Interviewer: One isoleucine stands out at this site, a greasy side chain exposed on a helix rich in acidic residues. It belongs to an acyl carrier protein from Actinomycetes, and facing it is a 65-residue minibinder.

The target sequence is: MDRNLIRERVVAMLSETLEIPQEELSDEQIDLRDDLGMTSIDFVDLIELLEGHLGRTVNPEELVDVRTIGDAVDLVIALLSSDTIAPGNA

The starting binder is: SELSEEQWERVEAKLQEFAEAAGDGDVDAIEDVYFEDQRRDPMPPEEARAIRKQLRRLRRAARAQ

The two are predicted to dock like this:
């Protein structure tokens, strides 16, 4: 799990969803709602893309604390760590 | 892949229905109508994505001018 690779994937998903060139999404402090104008319909599209990449469902409540691009990258890292690599549950 | 002409006609018809149901409301009102409609009568995923894309473009146009 290379953070730079995950950031590139997140930026690509945002670029595709929002139709914004990837070069405009390089600053991880960019706020998804305040700077990019994302709304509920944008988050639905982003979740669907993310689910396709992860091969699992993603609960919208998992994005509640995601404010910036950097937060989105951190979330994806956490989801990848808990999905397939995590030890089995007892 | 890309939507067929029939699918695009359904998307456009649905957008008009949502806008009419929202009345004088803005894009937020149209989005509320969309989500309520999808709870009751979900459309095929690719058509729903097309709807959301058009709503996004409408919101961006409203913000620009």
């Amino acid at each position: 799990m290379d953070r730079n690779l995950i950031r590139e994937r997140v930026v690509a998903m945002l670029s595709e969803t929002l139709e914004i060139p990837q070069e405009e999404l390089s600053d991880e402090q960019i706020d998804l709602r305040d700077d990019l104008g994302m709304t509920s319909i944008d988050f639905v599209d982003l979740i669907e893309l993310l689910e396709g990449h992860l091969g699992r469902t993603v609960n919208p409540e998992e994005l509640v604390d995601v404010r910036t691009i950097g937060d989105a990258v951190d979330l994806v890292i956490a989801l990848l760590s808990s999905d397939t690599i995590a030890p089995g549950n007892a | 892949s890309e939507l067929s002409e029939e699918q695009w006609e359904r998307v456009e018809a649905k957008l008009q229905e949502f806008a009419e149901a929202a009345g004088d409301g803005d894009v937020d009102a149209i989005e509320d109508v969309y989500f309520e409609d999808q709870r009751r009568d979900p459309m095929p995923p690719e058509e729903a994505r097309a709807i959301r894309k058009q709503l996004r473009r409408l919101r961006r146009a409203a913000r620009a001018q």

What kind of evidence are we discussing?

Designer: Every structure and outcome here comes from computation, and none has been checked at the bench. Each variant is compared with the reference, the best design up to that point.

Interviewer: Take K53R, on the binder's third helix. The lysine only grazes the target's E19.

Designer: It is predicted to impair binding, and the variant has no reliable placement on the target. The charge is unchanged and the old contact marginal, so the contacts offer little explanation.

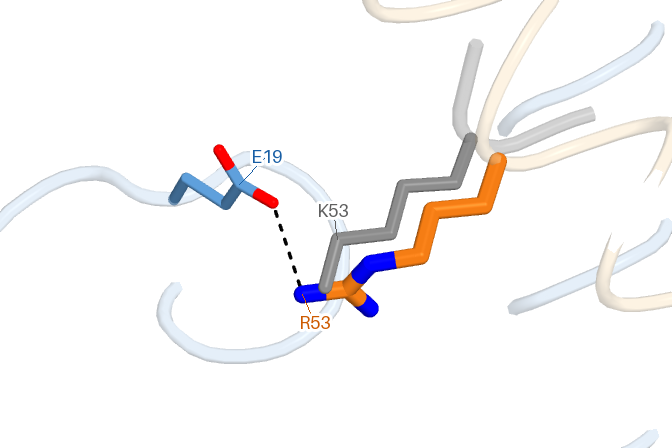
K53R beside target E19, with the old side chain gray, the new one orange and target residues blue. These views use one predicted model apiece and draw its polar contacts as dashes; the text follows the consensus of the predictions, so the two can differ.

Interviewer: What about L55F? That leucine rests against the isoleucine, target I41.

Designer: A much weaker binder is expected, with no trustworthy docked arrangement. Phenylalanine is also hydrophobic, but its broad, rigid ring may not fit the space beside I41.

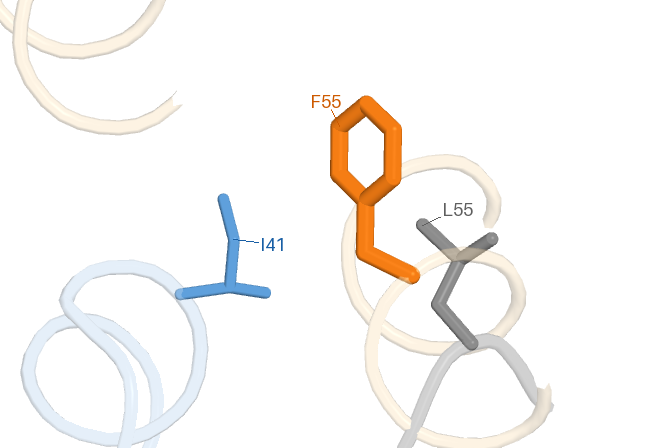
L55F with target I41.

Interviewer: D37H is on the binder's second helix, where the aspartate makes no lasting contact with the target.

Designer: This replacement is predicted to stabilize the complex, and it enters the reference. The histidine makes no lasting contact either. Removing a negative charge may help against an acidic target, but that is an inference.

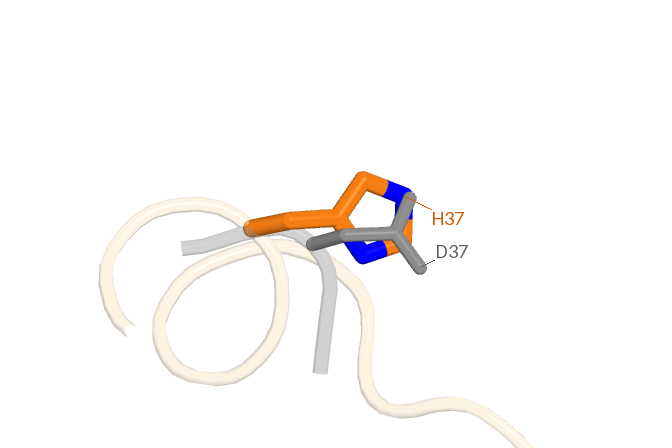
D37H, with no target residue near enough to draw.

Interviewer: And R59K? The arginine, on the third helix, lies against target T39.

Designer: It is predicted to destabilize the complex severely, leaving the binder's position uncertain. Lysine keeps the charge, so arginine's reach or its flat guanidinium group probably matters at this target loop.

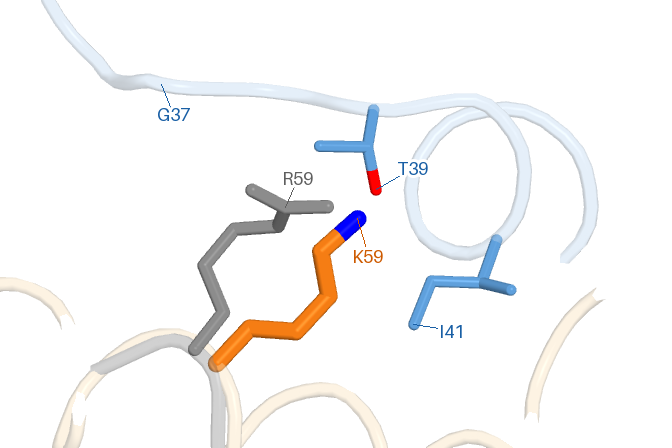
R59K with target G37, T39 and I41.

Interviewer: L55I changes the leucine against target I41 to its isomer.

Designer: The variant is expected to be a stronger binder and becomes the reference. I55 still meets I41, and the binder's Y34 now touches it too. Branching closer to the backbone may let the two helices settle around I41 without the bulk of a ring.

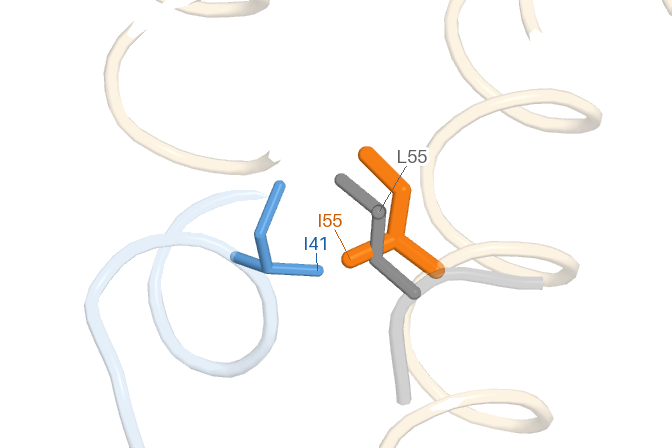
L55I with target I41.

Interviewer: What does R40K do? That second-helix arginine has no persistent contact with the target.

Designer: Predicted binding is essentially unchanged, so the reference stays. The lysine is equally uninvolved, and the swap preserves the charge.

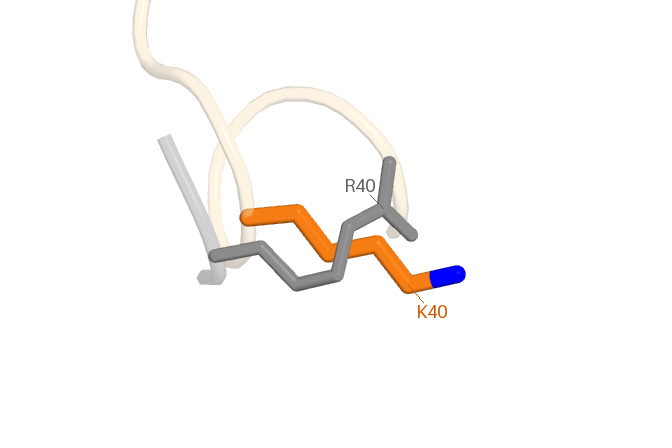
R40K, with no target residue within drawing range.

Interviewer: Consider Y34W+F35Q+R52H. Y34 touches target I41, and F35 covers S40, I41 and V44. R52 lies along I41, V44 and D45, forming salt bridges with D45 and E48.

Designer: Together they are predicted to impair binding badly, and no dependable complex emerges. Glutamine puts a polar group on a hydrophobic patch, histidine lacks arginine's length and steady charge, and tryptophan adds bulk. Any of these could be responsible.

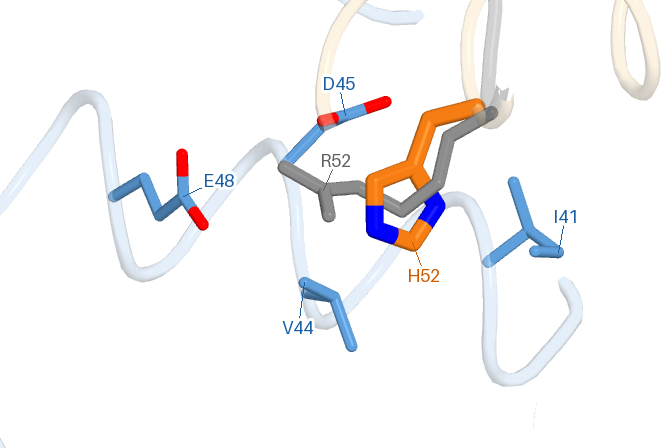
R52H, overlaid on the reference's pose, with target I41, V44, D45 and E48.

Interviewer: How about F35W+R60Y+R63H? F35 sits on that same patch. R60 hydrogen-bonds to the backbone of target L18 and leans on E19, forming a salt bridge. R63 lies against G37 and bonds to its backbone.

Designer: The expectation is a far weaker binder. W35 keeps the patch and adds a hydrogen bond to S40, while the binder's E31 gains a bond to S40 and its R56 touches L18. But neither Y60 nor H63 holds on to the target. Releasing the end of the third helix may outweigh the gains, though no single replacement can be blamed.

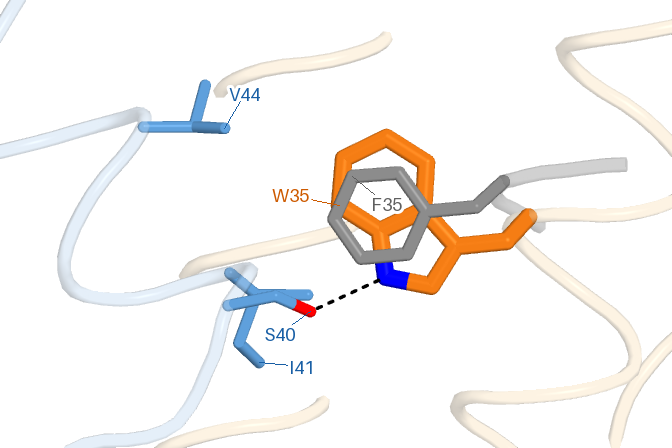
F35W with target S40, I41 and V44.

Interviewer: R40K+K53R+R60Y combines replacements we have met. R40 has no lasting contact, K53 skims target E19, and R60 engages E19 and the L18 backbone.

Designer: This combination is predicted to improve binding, and all three are carried forward. Y60 gives up the salt bridge, but bonds to the L18 backbone and rests against that residue. R53 brushes E16 and E19, and K40 stays clear. The binder's E31 gains hydrogen bonds to the backbone of S40 and I41, and R56 touches L18.

Tyrosine may suit this spot by offering both a ring and a hydroxyl, but the credit belongs to the set. K53R alone was unfavorable in the starting design, and Y60 made no stable contact alongside W35 and H63, so context appears to matter.

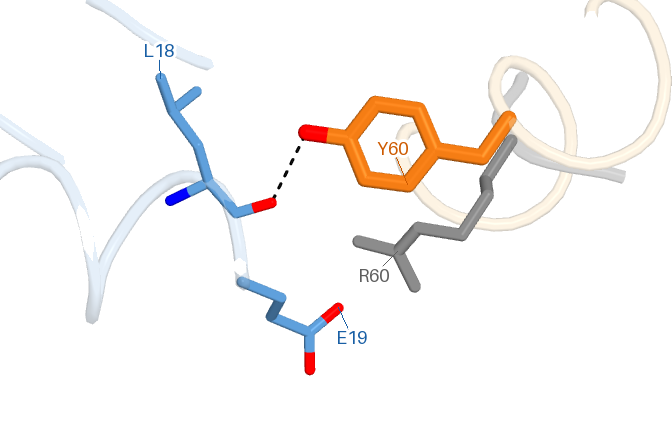
R60Y with target L18 and E19.

Interviewer: Now E31R+F35I+R53H. E31, on the second helix, bonds to target T39 and the backbone of S40 and I41, and also touches I41. F35 covers S40, I41 and V44, while R53 just reaches E16 and E19.

Designer: A large destabilization of the complex is predicted, with no credible docking. Backbone NH groups at the start of a target helix welcome a carboxylate, and arginine cannot accept their hydrogen bonds. That is a plausible cause, although the smaller I35 and the lost charge at 53 could contribute.

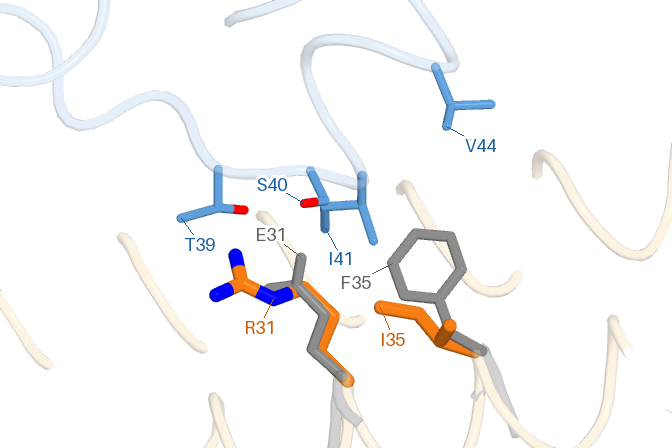
E31R+F35I, overlaid on the reference's pose, with target T39, S40, I41 and V44.

Interviewer: What happens with R52I+R59Q+Y60W? R52 spans target I41 and V44 and pairs with D45 and E48. R59 meets T39, and Y60 holds L18.

Designer: Binding is predicted to be heavily impaired, and the binder's placement is unresolved. Two positive charges disappear opposite an acidic surface, along with tyrosine's hydroxyl. Their separate costs are unknown.

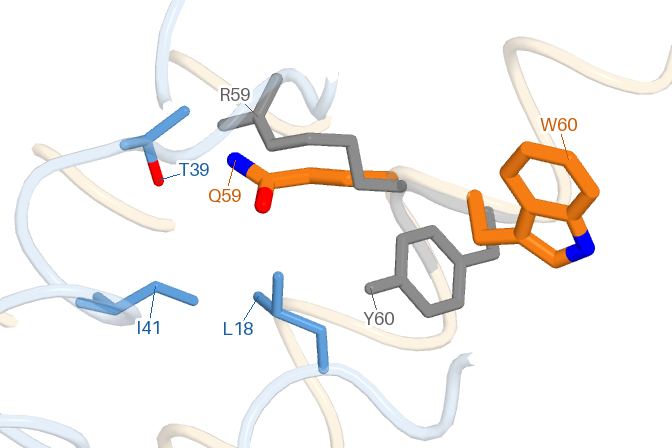
Y60W and R59Q, overlaid on the reference's pose, with target L18, T39 and I41.

Interviewer: E31I+I55L+Y60R restores two starting residues and changes the glutamate that bonds to target T39, S40 and I41. I55 touches I41, and Y60 rests on L18 and bonds to its backbone.

Designer: This is expected to be a much weaker binder. I31 touches I41 but makes no hydrogen bonds, and L55 hardly reaches I41. R60 bonds to the L18 backbone and pairs with E19, while R59 gains a hydrogen bond to T39 and a salt bridge to D42. However, R56 loses its contact with L18, and R63 no longer lies against G37. I suspect the missing carboxylate at 31, but the reversions confound that reading.

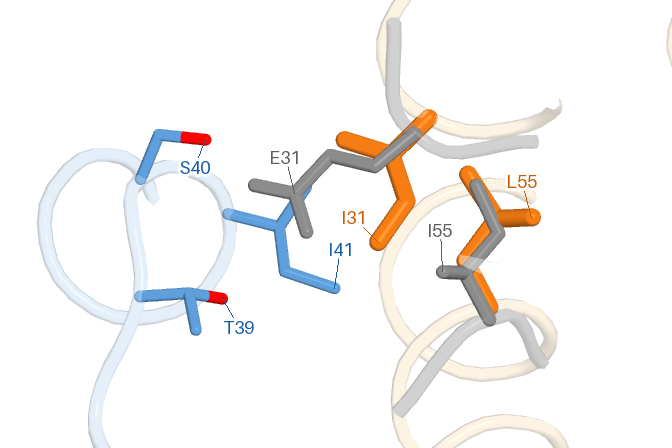
E31I+I55L with target T39, S40 and I41.

Interviewer: And R56K? This third-helix arginine lies against target T17 and L18, bonds to the T17 backbone, and forms salt bridges with D42 and D45.

Designer: The complex is predicted to be strongly destabilized, and no convincing binding mode remains. A guanidinium group can donate hydrogen bonds in several directions across a wide span. Lysine's single amine probably cannot serve the backbone and both aspartates together.

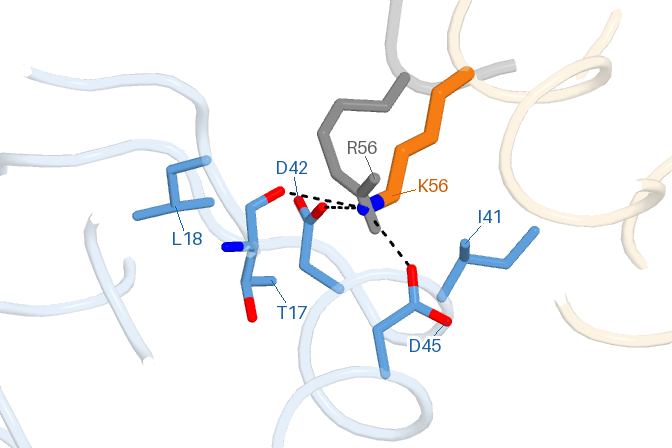
R56K with target T17, L18, I41, D42 and D45.

Interviewer: Take E2G+H37Q+R59K. E2, in a loop at the binder's beginning, and H37 have no regular target contact. R59 lies against T39.

Designer: These are predicted to impair binding greatly, again without a reliable arrangement. R59K alone did similar damage in an earlier reference, so it may be enough to explain this. We learn little about the other two.

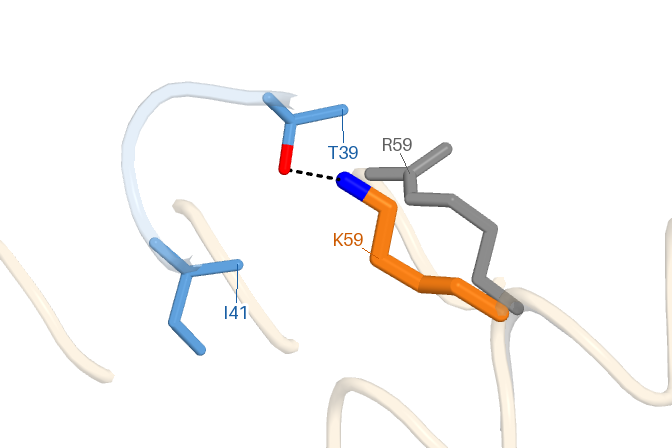
R59K with target T39 and I41.

Interviewer: What about R56V, replacing the arginine that links target T17 and L18 with D42 and D45?

Designer: A far weaker binder is expected, and its position cannot be established. Valine is short, uncharged and unable to hydrogen-bond through its side chain. Taken with lysine, it suggests that neither charge nor hydrophobic contact alone suffices here.

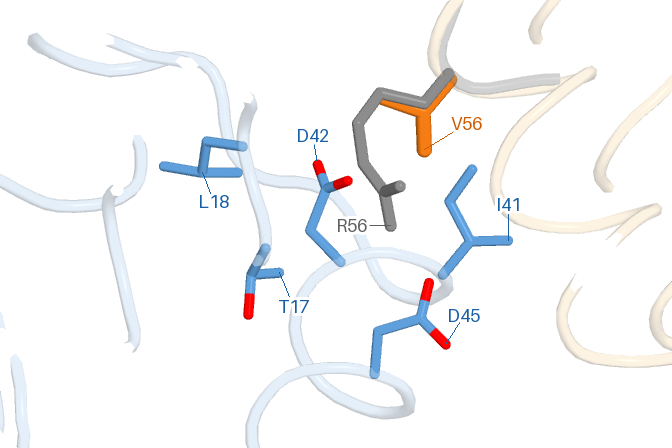
R56V, overlaid on the reference's pose, with target T17, L18, I41, D42 and D45.

Interviewer: Q54E changes a third-helix glutamine that has no sustained contact with the target.

Designer: The predicted stability of the complex hardly moves, and the reference is retained. The glutamate also stays off the target, which probably explains why the added charge is tolerated.

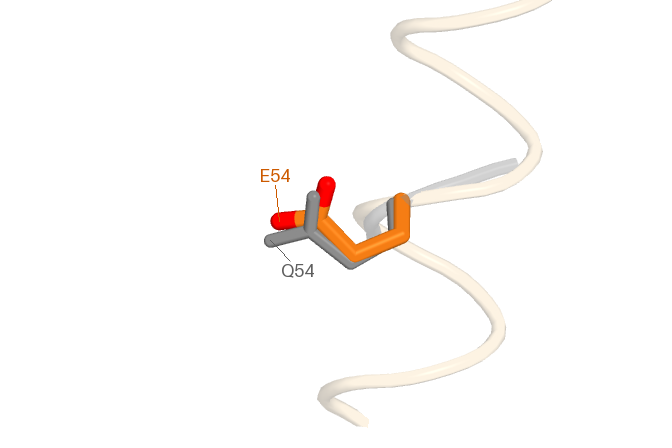
Q54E, with no target residue close enough to show.

Interviewer: And R57Y? This third-helix arginine forms a salt bridge with target E19.

Designer: It is expected to bind about as well as the reference and is not adopted. Tyrosine lies against E19 and hydrogen-bonds to it, while the binder's E31 loses its bonds to the S40 and I41 backbone. The gains and losses may roughly cancel.

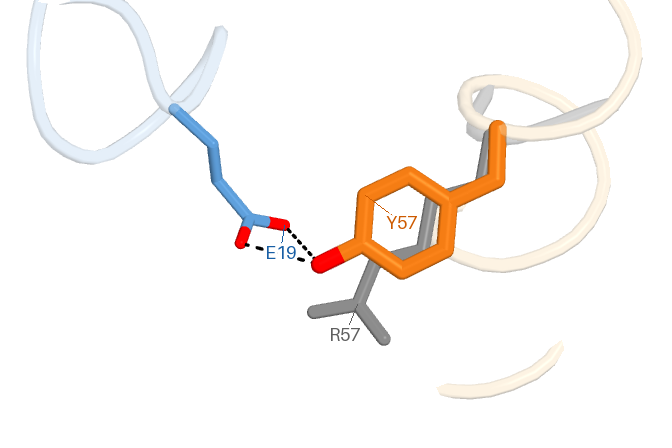
R57Y with target E19.

Interviewer: Which design comes out best overall?

Designer: The one carrying D37H+R40K+K53R+L55I+R60Y. It is expected to be a much stronger binder than the starting design, and its interface is predicted with confidence.

Its sequence is: SELSEEQWERVEAKLQEFAEAAGDGDVDAIEDVYFEHQRKDPMPPEEARAIRRQIRRLRYAARAQ

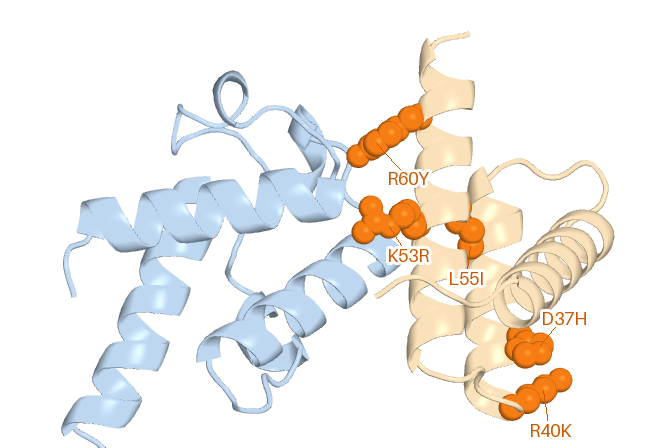
The final complex, with the target pale blue, the binder pale orange and side chains that differ from the start as orange spheres.

Interviewer: So what does this target want from a binder?

Designer: The predictions favor a fitted hydrophobic cover for target I41 and V44, bordered by arginines. The binder's F35 and the stem of R52 supply that cover, along with position 55, where isoleucine is preferred to leucine and phenylalanine is best avoided.

The clearest calls for arginine are at binder position 56, linking the target's T17 backbone with D42 and D45, and at 59, against T39. Lysine is a poor substitute at either. R52 pairs with D45 and E48, R49 with E48, and R63 holds the G37 backbone, though none of those three is changed alone.

Variants changed in several places also suggest keeping a glutamate at binder position 31, for target T39 and the S40 and I41 backbone, and tyrosine at 60, against L18. Binder positions 40, 54 and 57 tolerate the replacements tried, and histidine is favored over aspartate at 37. Above all, the predictions argue against crowding I41 or shortening the arginines at 56 and 59.